# A nanobody against a cupin, substitution by substitution

The nanobody covers a patch of β-strands on its target, a cupin, along with neighbouring loops and helices. Its long CDR3 loop lies along the edge of one strand, while CDR1, CDR2 and the framework meet the adjoining surface.

Target sequence: MIAERMRDLAERDQTDLRTVHHFSAGVYAKQMHLPAGHMAVSHKHAYDHLSILAAGVAVVETDHGKQTYRAPACIEIKAGLNHAITAIEDVTWFCIHATNETDPEKVDRVLIQGD

Starting nanobody: EVQLLESGGGEVQPGGSLRLSCAASGFTVSSNQMSWYRQAPGKQREWVSTIFTDGDTRYAESVKGRFTISRDNAKNTLYLQMSSLRAEDTAVYYCAALILVSGRPDSPHSFLAPYWGQGTLVTVKP

Backbone model:
Amino acid sequence: MIAERMRDLAERDQTDLRTVHHFSAGVYAKQMHLPAGHMAVSHKHAYDHLSILAAGVAVVETDHGKQTYRAPACIEIKAGLNHAITAIEDVTWFCIHATNETDPEKVDRVLIQGD
Amino acid sequence: EVQLLESGGGEVQPGGSLRLSCAASGFTVSSNQMSWYRQAPGKQREWVSTIFTDGDTRYAESVKGRFTISRDNAKNTLYLQMSSLRAEDTAVYYCAALILVSGRPDSPHSFLAPYWGQGTLVTVKP
């Protein structure tokens, strides 16, 4: 079925980032791997945060425009902005957040702009 | 169903030109981010160029000034105009589309893998 095929492809592609979670002293680093040609699109975050492009080349798009970054780069993401990260070369990306949450199953929910 | 069909590859002398085409079906080219990549024998797939939905373009340094990405909305087709070709441009060239097929994501990030075409071979004679 077309809908099932499209859903199956979207689910597979959207979930295989080999994410690693790092917690230390009220700091959370979400490590993500984005193969060349892939894109990550984020929810609006509740708080400003830093991201580190540790390897690769990425185009980062926000409401304010597009910028190309080559690793190493440190990029501030303002609260309330969606952003899209297109991997030009295989990307290793860290989103860095200040949070007291240390449970990998709960941490994403406290970082998203909510109620 | 999403399909990408590249054409226009072939053999060319150094300094020559080729125009690659990527006919798309199952989605609208102008509503999606479209790219060209290439892969030389024994090498990793290399980014060449991207055209964003707003029409903005980006190029790898190795092709900047020589290659032009474009699209024709009426034909639903992506193009790569290649000029001043060199031996190092020899590769299979792939069309790629980033298509958002789902609604609101369940996590803080939605991740989109490109749909790839089957490729078209460009050979620049030594």

All structures and outcomes here are computed, with each effect judged from a model's assessment of the interface and none measured in a laboratory. Each design is built on and compared with the reference, the best sequence so far. Substituted residues always belong to the binder, and the partners they touch belong to the target.

## CDR3 along the strand edge

Q: Binder Leu112 touches target Met39 and pairs with its backbone, while Pro114 rests on Gly37 and His38. What follows from phenylalanine in place of Leu112 and tyrosine in place of Pro114?

A: Predicted binding is weaker, so the start remains the reference. The model cannot place this design reliably, leaving no contacts to explain why.

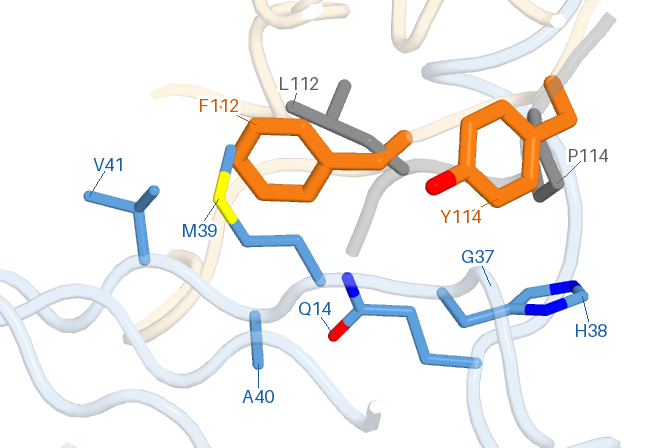
Phe112 and Tyr114 appear near target His38 and Met39, with old side chains gray, new ones orange and target residues blue. Each close-up shows one of several predicted models, with close polar atoms joined by dashes; the text follows the consensus of the predictions, so the two can differ.

Q: His109 hydrogen-bonds to target Lys30 and touches Met32 and Ser42. How does tyrosine in place of His109 fare, together with tyrosine in place of Leu112 over Met39?

A: Predicted binding is much stronger, and this design becomes the reference. In a shifted pose, Tyr109 lies against Lys30, Met32, Ser42 and Cys95, while Tyr112 keeps the backbone bond and covers Met39 and Val41. The larger rings probably fill the surface better, though neither can be credited alone.

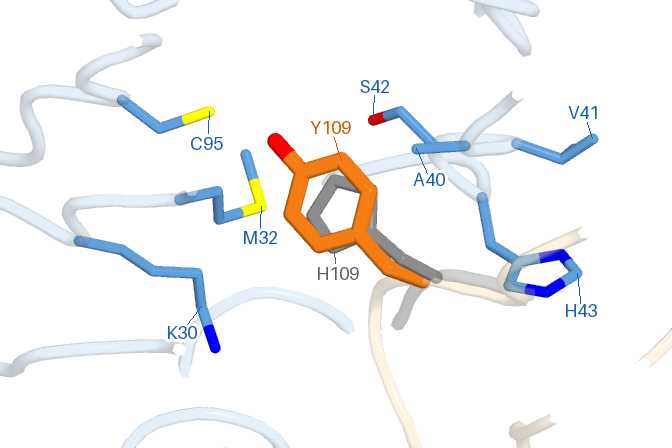
Tyrosine replaces His109 near target Lys30, Met32 and Cys95.

Q: Tyr109 reaches target Cys95, and Ser110 hydrogen-bonds to His43 and the Val41 backbone. What about asparagine in place of Tyr109 and tryptophan in place of Ser110?

A: The modelled interaction gets far weaker. Asn109 only grazes Lys30 and Met32, and Trp110 keeps just the backbone bond. Asparagine seems too small to replace the ring.

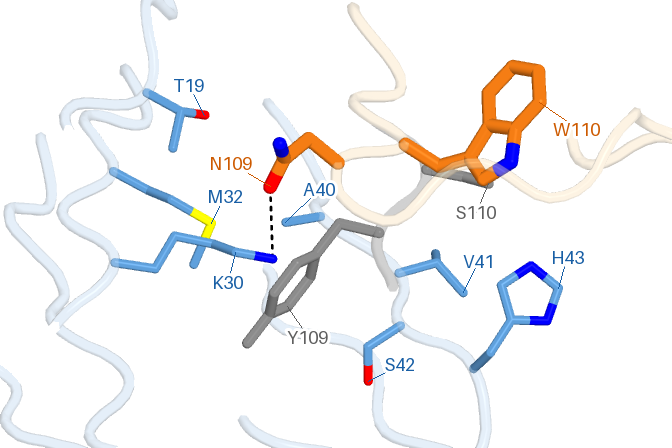
The substituted Asn109 and Trp110 are shown with target Lys30, Met32 and Val41.

## CDR2 and the middle of CDR3

Q: Asp56 forms a salt bridge with target Lys66, and Tyr112 covers Met39 and Val41. What happens with tryptophan in place of Asp56 and valine in place of Tyr112?

A: This design is predicted to bind much worse. The pose moves, Trp56 touches Lys66 without pairing charges, and Val112 falls short of Val41. Either loss could matter.

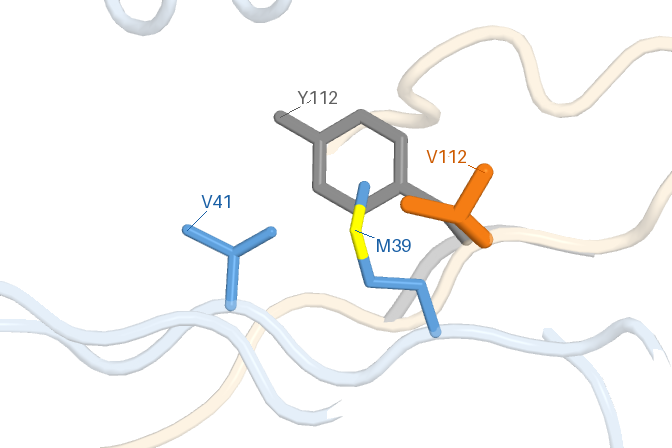
Valine replaces Tyr112 beside target Met39 and Val41.

Q: Arg58 brushes target Lys66 and Thr68, while Ser110 bonds to Val41 and His43. What is the effect of aspartate in place of Arg58 and arginine in place of Ser110?

A: The pair is expected to hurt. Asp58 makes only faint contact, and Arg110 loses the His43 bond. Binder Phe52 also leaves Val59, suggesting a looser fit around CDR2.

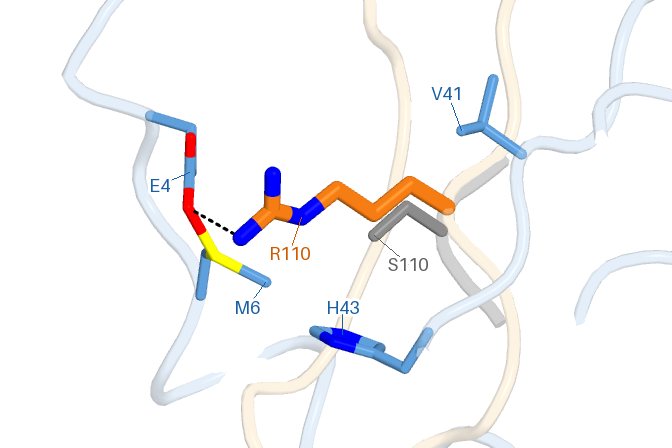
Arginine replaces Ser110 near target Val41 and His43.

Q: Ser107 skims target His43 and Ile112, and Tyr109 sits among Lys30, Met32, Ser42 and Cys95. How do asparagine in place of Ser107 and glutamine in place of Tyr109 compare?

A: They are predicted to impair binding. With the pose altered, the Asn107 backbone bonds to His43, and Gln109 bonds to Lys30 and Ser42 but misses Cys95. These hydrogen bonds apparently do not make up for lost aromatic packing.

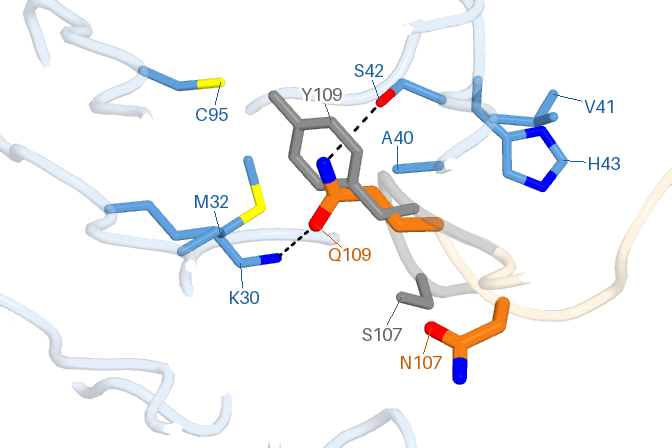
The new Asn107 and Gln109 appear with target Lys30, Ser42 and His43.

Q: Ser102 has no steady partner, whereas Ser110 bonds to target Val41 and His43. What comes of arginine in place of Ser102 and aspartate in place of Ser110?

A: The modelled interaction gets stronger, and both substitutions enter the reference. Arg102 lightly touches Glu11, Asp13 and Gln14, while Asp110 keeps only the Val41 backbone bond. The contacts offer no clear explanation, although the target's nearby acidic residues may attract arginine.

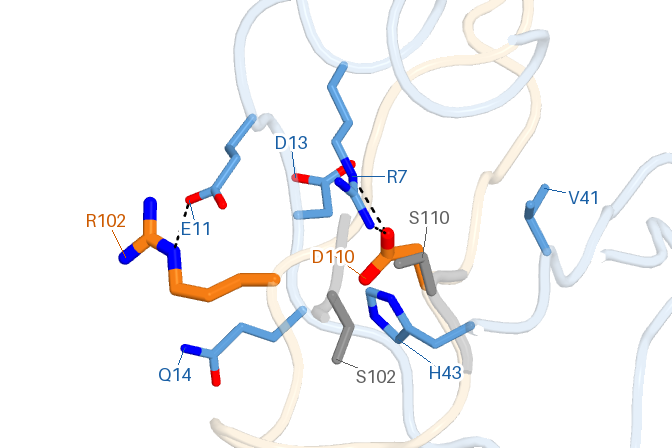
Arg102 and Asp110 replace serines, with target Glu11, Asp13, Val41 and His43 drawn.

Q: Ser31 makes no lasting contact, and Phe111 nestles against target Leu17, Met32 and Ala40. What about threonine in place of Ser31 and leucine in place of Phe111?

A: Predicted binding is essentially unchanged, so the reference stays. Thr31 remains free, and binder Leu111 meets Thr15 and His38 in a shifted pose. These new contacts may offset those lost.

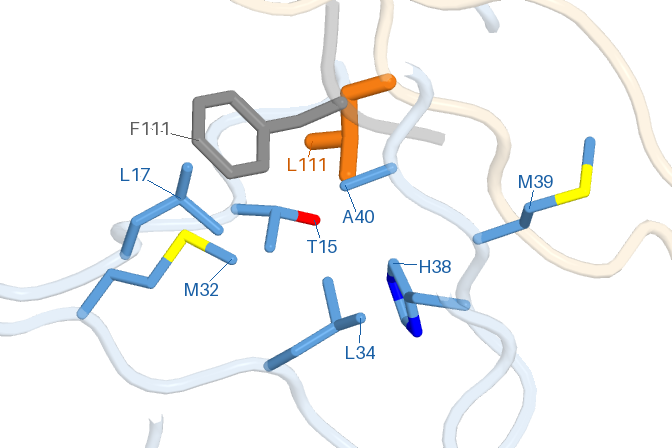
Leucine replaces Phe111 amid target Thr15, Leu17, Met32 and His38.

Q: Arg58 now touches target Val59 and hydrogen-bonds to Thr68, while Pro114 leans on His38. What results from leucine in place of Arg58 and alanine in place of Pro114?

A: Predicted binding is far weaker. The binder repositions, Leu58 keeps Val59 without the Thr68 bond, and Ala114 meets Gly37 instead of His38. Losing that bond or proline's stiffness could be responsible.

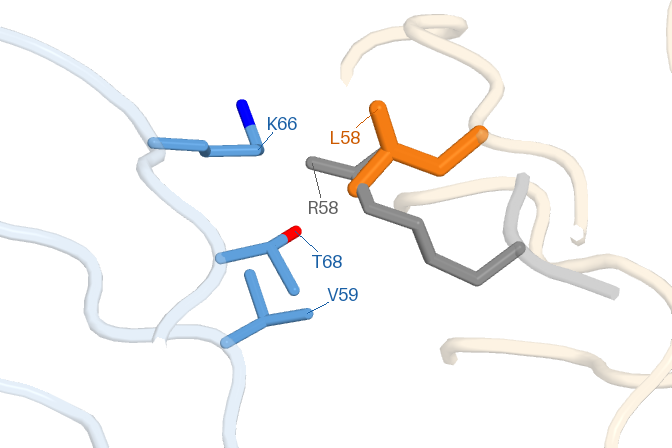
Leucine replaces Arg58 near target Val59, Lys66 and Thr68.

Q: Asp110 pairs with the target's Val41 backbone, and Phe111 contacts Leu17, Met32 and Ala40. How does a design with alanine in place of Asp110 and tryptophan in place of Phe111 fare?

A: It is predicted to bind much worse. Ala110 preserves the backbone bond, but the pose changes and Trp111 lies against Thr15, Asp16 and His38. The larger ring may fit poorly where phenylalanine sits, and removing the charge may also contribute.

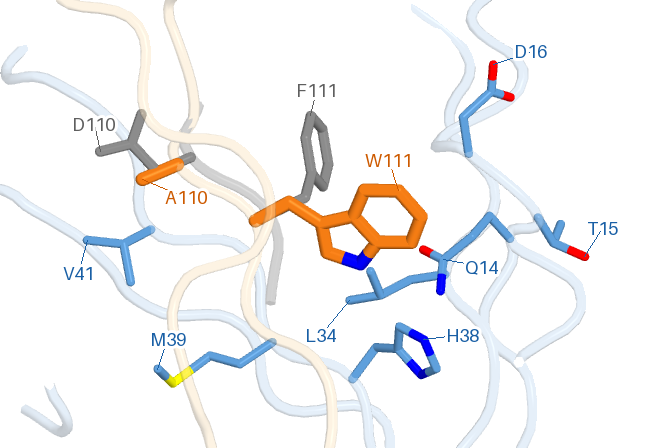
The substituted Ala110 and Trp111 are drawn with target Thr15, Asp16, His38 and Val41.

Q: Phe111 meets target Leu17, Met32 and Ala40, and Tyr112 spans Met39 and Val41. What if tryptophan in place of Phe111 comes with histidine in place of Tyr112?

A: The modelled interaction gets weaker. Trp111 retains Leu17 and Ala40 and adds His33, Leu34 and His38, but again misses Met32. His112 keeps tyrosine's partners. The cost may lie in leaving Met32 or in histidine's smaller, more polar ring.

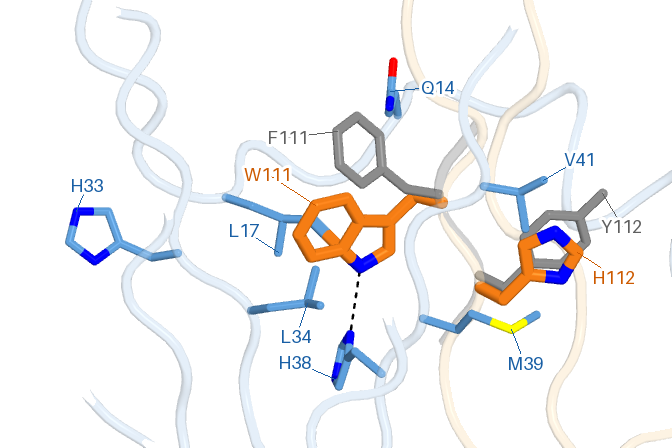
The new Trp111 and His112 appear among target Leu17, Leu34, Met39 and Val41.

Q: Phe52 lies over target Val59, Lys66 and Thr86, and Asp110 bonds to the Val41 backbone. What follows from arginine in place of Phe52 and tyrosine in place of Asp110?

A: This is expected to hurt greatly. Arg52 forms a salt bridge with Glu61 and Tyr110 engages His43, but the pose moves, separating binder Gln33, Trp47 and Asp54 from Thr86, Ile88 and Lys66, respectively. That wider disruption probably outweighs the local gains.

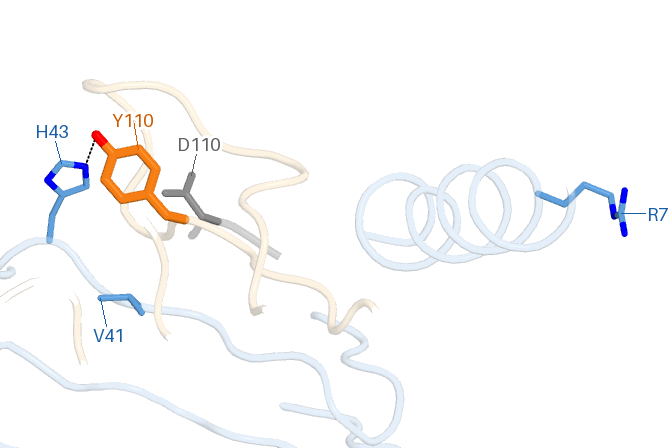
Tyrosine replaces Asp110 near target Val41 and His43.

Q: Asp54 pairs with target Lys66 near the like-charged Glu61, and Ser107 grazes target His43, Asp108 and Ile112. What about glutamate in place of Asp54 and tryptophan in place of Ser107?

A: Predicted binding is weaker. Glu54 keeps the same charged neighbours, Trp107 bonds to His43 through its backbone, and binder Arg58 loses its Thr68 bond. Tryptophan seems to add bulk without useful packing, though the cause is uncertain.

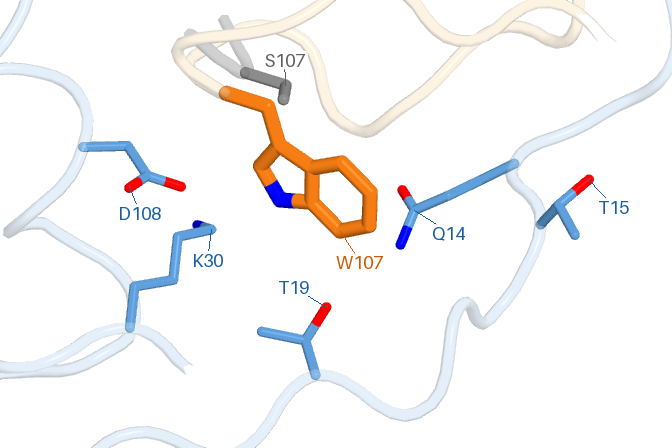
Tryptophan replaces Ser107, shown with target Gln14, Thr19, Lys30 and Asp108.

## CDR3 and the flanking helices

Q: Ile99 touches target Arg12, and Tyr112 covers Met39 and Val41. What is the effect of valine in place of Ile99 and alanine in place of Tyr112?

A: The pair is predicted to impair binding severely. In a changed pose, Val99 meets Met6 and Leu9, while Ala112 retains only its backbone bond. Stripping the ring from the strand is a likely cause.

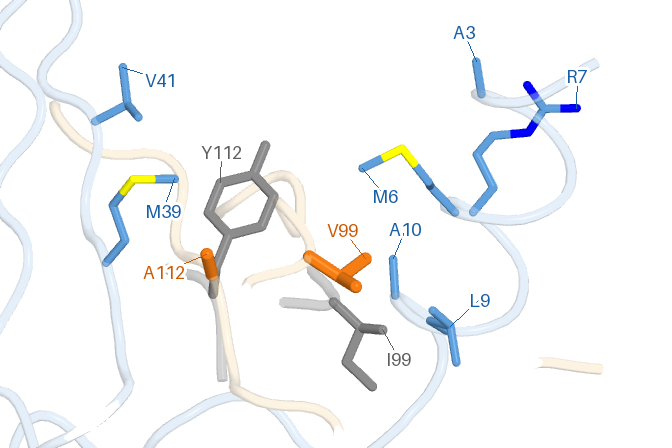
The substituted Val99 and Ala112 appear with target Met6, Leu9, Met39 and Val41.

Q: Val101 rests against target Gln14, and Ala113 against His38. What happens with arginine in place of Val101 and tryptophan in place of Ala113?

A: The modelled interaction gets much weaker. Arg101 merely brushes Gln14 and Thr15, and Trp113 gains no partner beyond His38. The binder shifts, perhaps to accommodate the extra bulk, and its Arg58 loses the Thr68 bond.

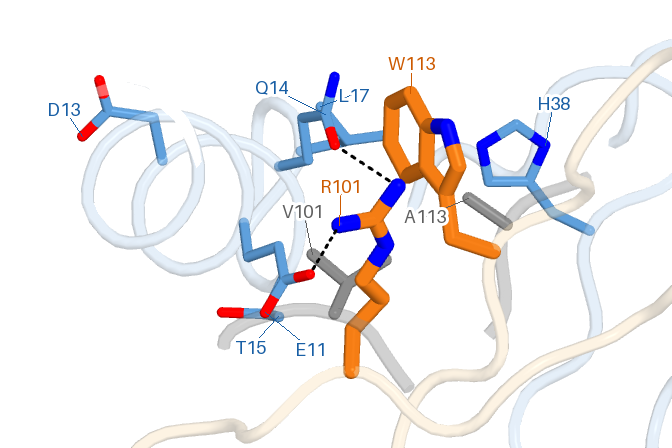
The new Arg101 and Trp113 are shown with target Gln14, Thr15 and His38.

Q: Asn32 grazes target Met6, while Pro108 pairs with the His43 backbone and touches target Asp108 and Ile112. How do tyrosine in place of Asn32 and leucine in place of Pro108 fare?

A: They are predicted to improve binding, and both join the reference. The pose adjusts, and Tyr32 has no steady partner. Leu108 keeps proline's contacts, adds target Lys30, His45 and Leu111, and bonds through its backbone to target Asp108. Leucine's reach and free backbone NH plausibly help, though its effect is not isolated.

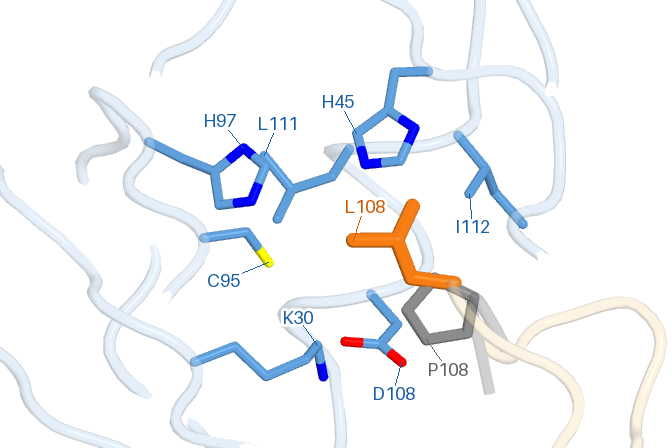
Leucine replaces Pro108 among target Lys30, His45, Asp108, Leu111 and Ile112.

Q: Leu98 contacts target Met39, and Tyr115 contacts Leu9. What comes of phenylalanine in place of Leu98 and leucine in place of Tyr115?

A: The design is predicted to bind worse. Phe98 moves to His38, while Leu115 stays on Leu9. Binder Phe111 loses Met32 and Leu34, suggesting that changes at the base of CDR3 disturb packing farther along.

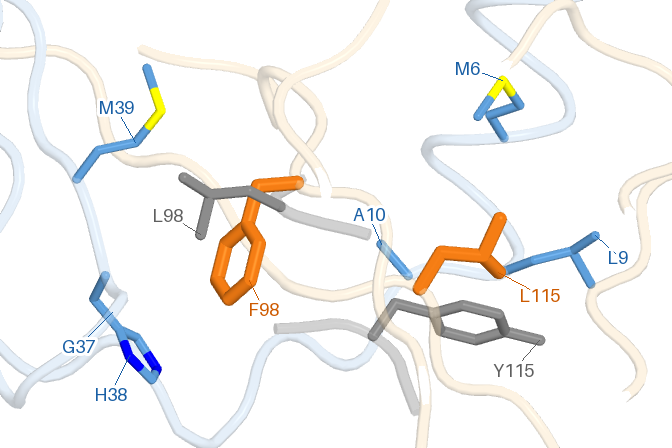
The substituted Phe98 and Leu115 appear with target Leu9, His38 and Met39.

Q: Asp106 forms a salt bridge with target Arg109, and Leu108 fits between the same helix, Lys30 and His45. What about glycine in place of Asp106 and proline in place of Leu108?

A: Predicted binding is much weaker. Gly106 loses the salt bridge, and Pro108 gives up target His45, Leu111 and Ile112, along with the bond to Asp108. Together they probably loosen the hold on this helix.

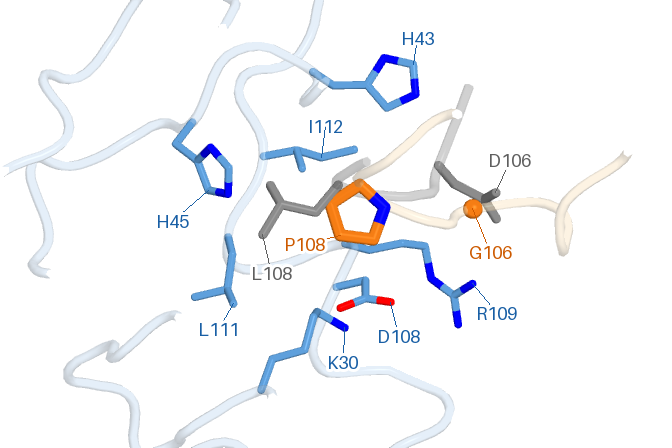
The substituted Gly106 and Pro108 are drawn with target His45, Asp108, Arg109 and Ile112.

## The whole interface

The best design carries Tyr32, Arg102, Leu108, Tyr109, Asp110 and Tyr112, and is predicted to bind far better than the start.

Its sequence: EVQLLESGGGEVQPGGSLRLSCAASGFTVSSYQMSWYRQAPGKQREWVSTIFTDGDTRYAESVKGRFTISRDNAKNTLYLQMSSLRAEDTAVYYCAALILVRGRPDSLYDFYAPYWGQGTLVTVKP

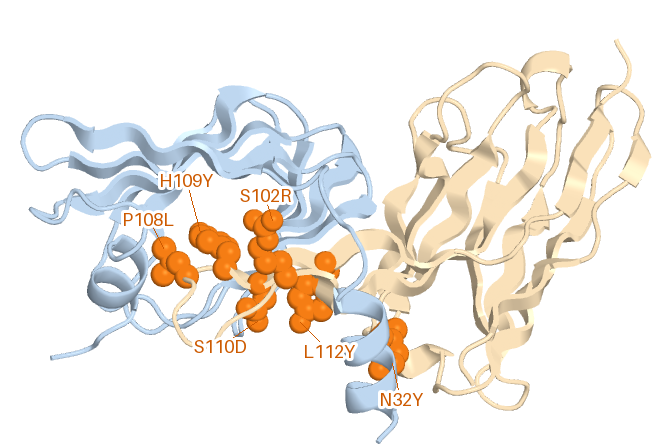
The final complex shows the target in pale blue and the binder in pale orange, with side chains that differ from the start as orange spheres.

The predictions favor a CDR3 whose backbone at positions 108, 110 and 112 pairs with target His43, Val41 and Met39, with substantial side chains packed alongside. Leucine suits binder position 108 against the helix, tyrosine suits 109 near Met32 and Cys95, and tyrosine suits 112 over Met39 and Val41. Position 110 does well with aspartate, and 111 accepts phenylalanine or leucine.

Around this core, they favor keeping binder Phe52, Leu98 and Pro114, the Arg58 bond to target Thr68, and acidic residues facing positive charges: Asp54 and Asp56 at target Lys66, and Asp106 at target Arg109.

They disfavor designs with amide side chains at binder position 109, small ones at 112, bulky ones at 110, or tryptophan at 107, 111 or 113. Because the substitutions come in pairs, each single-position preference remains an inference.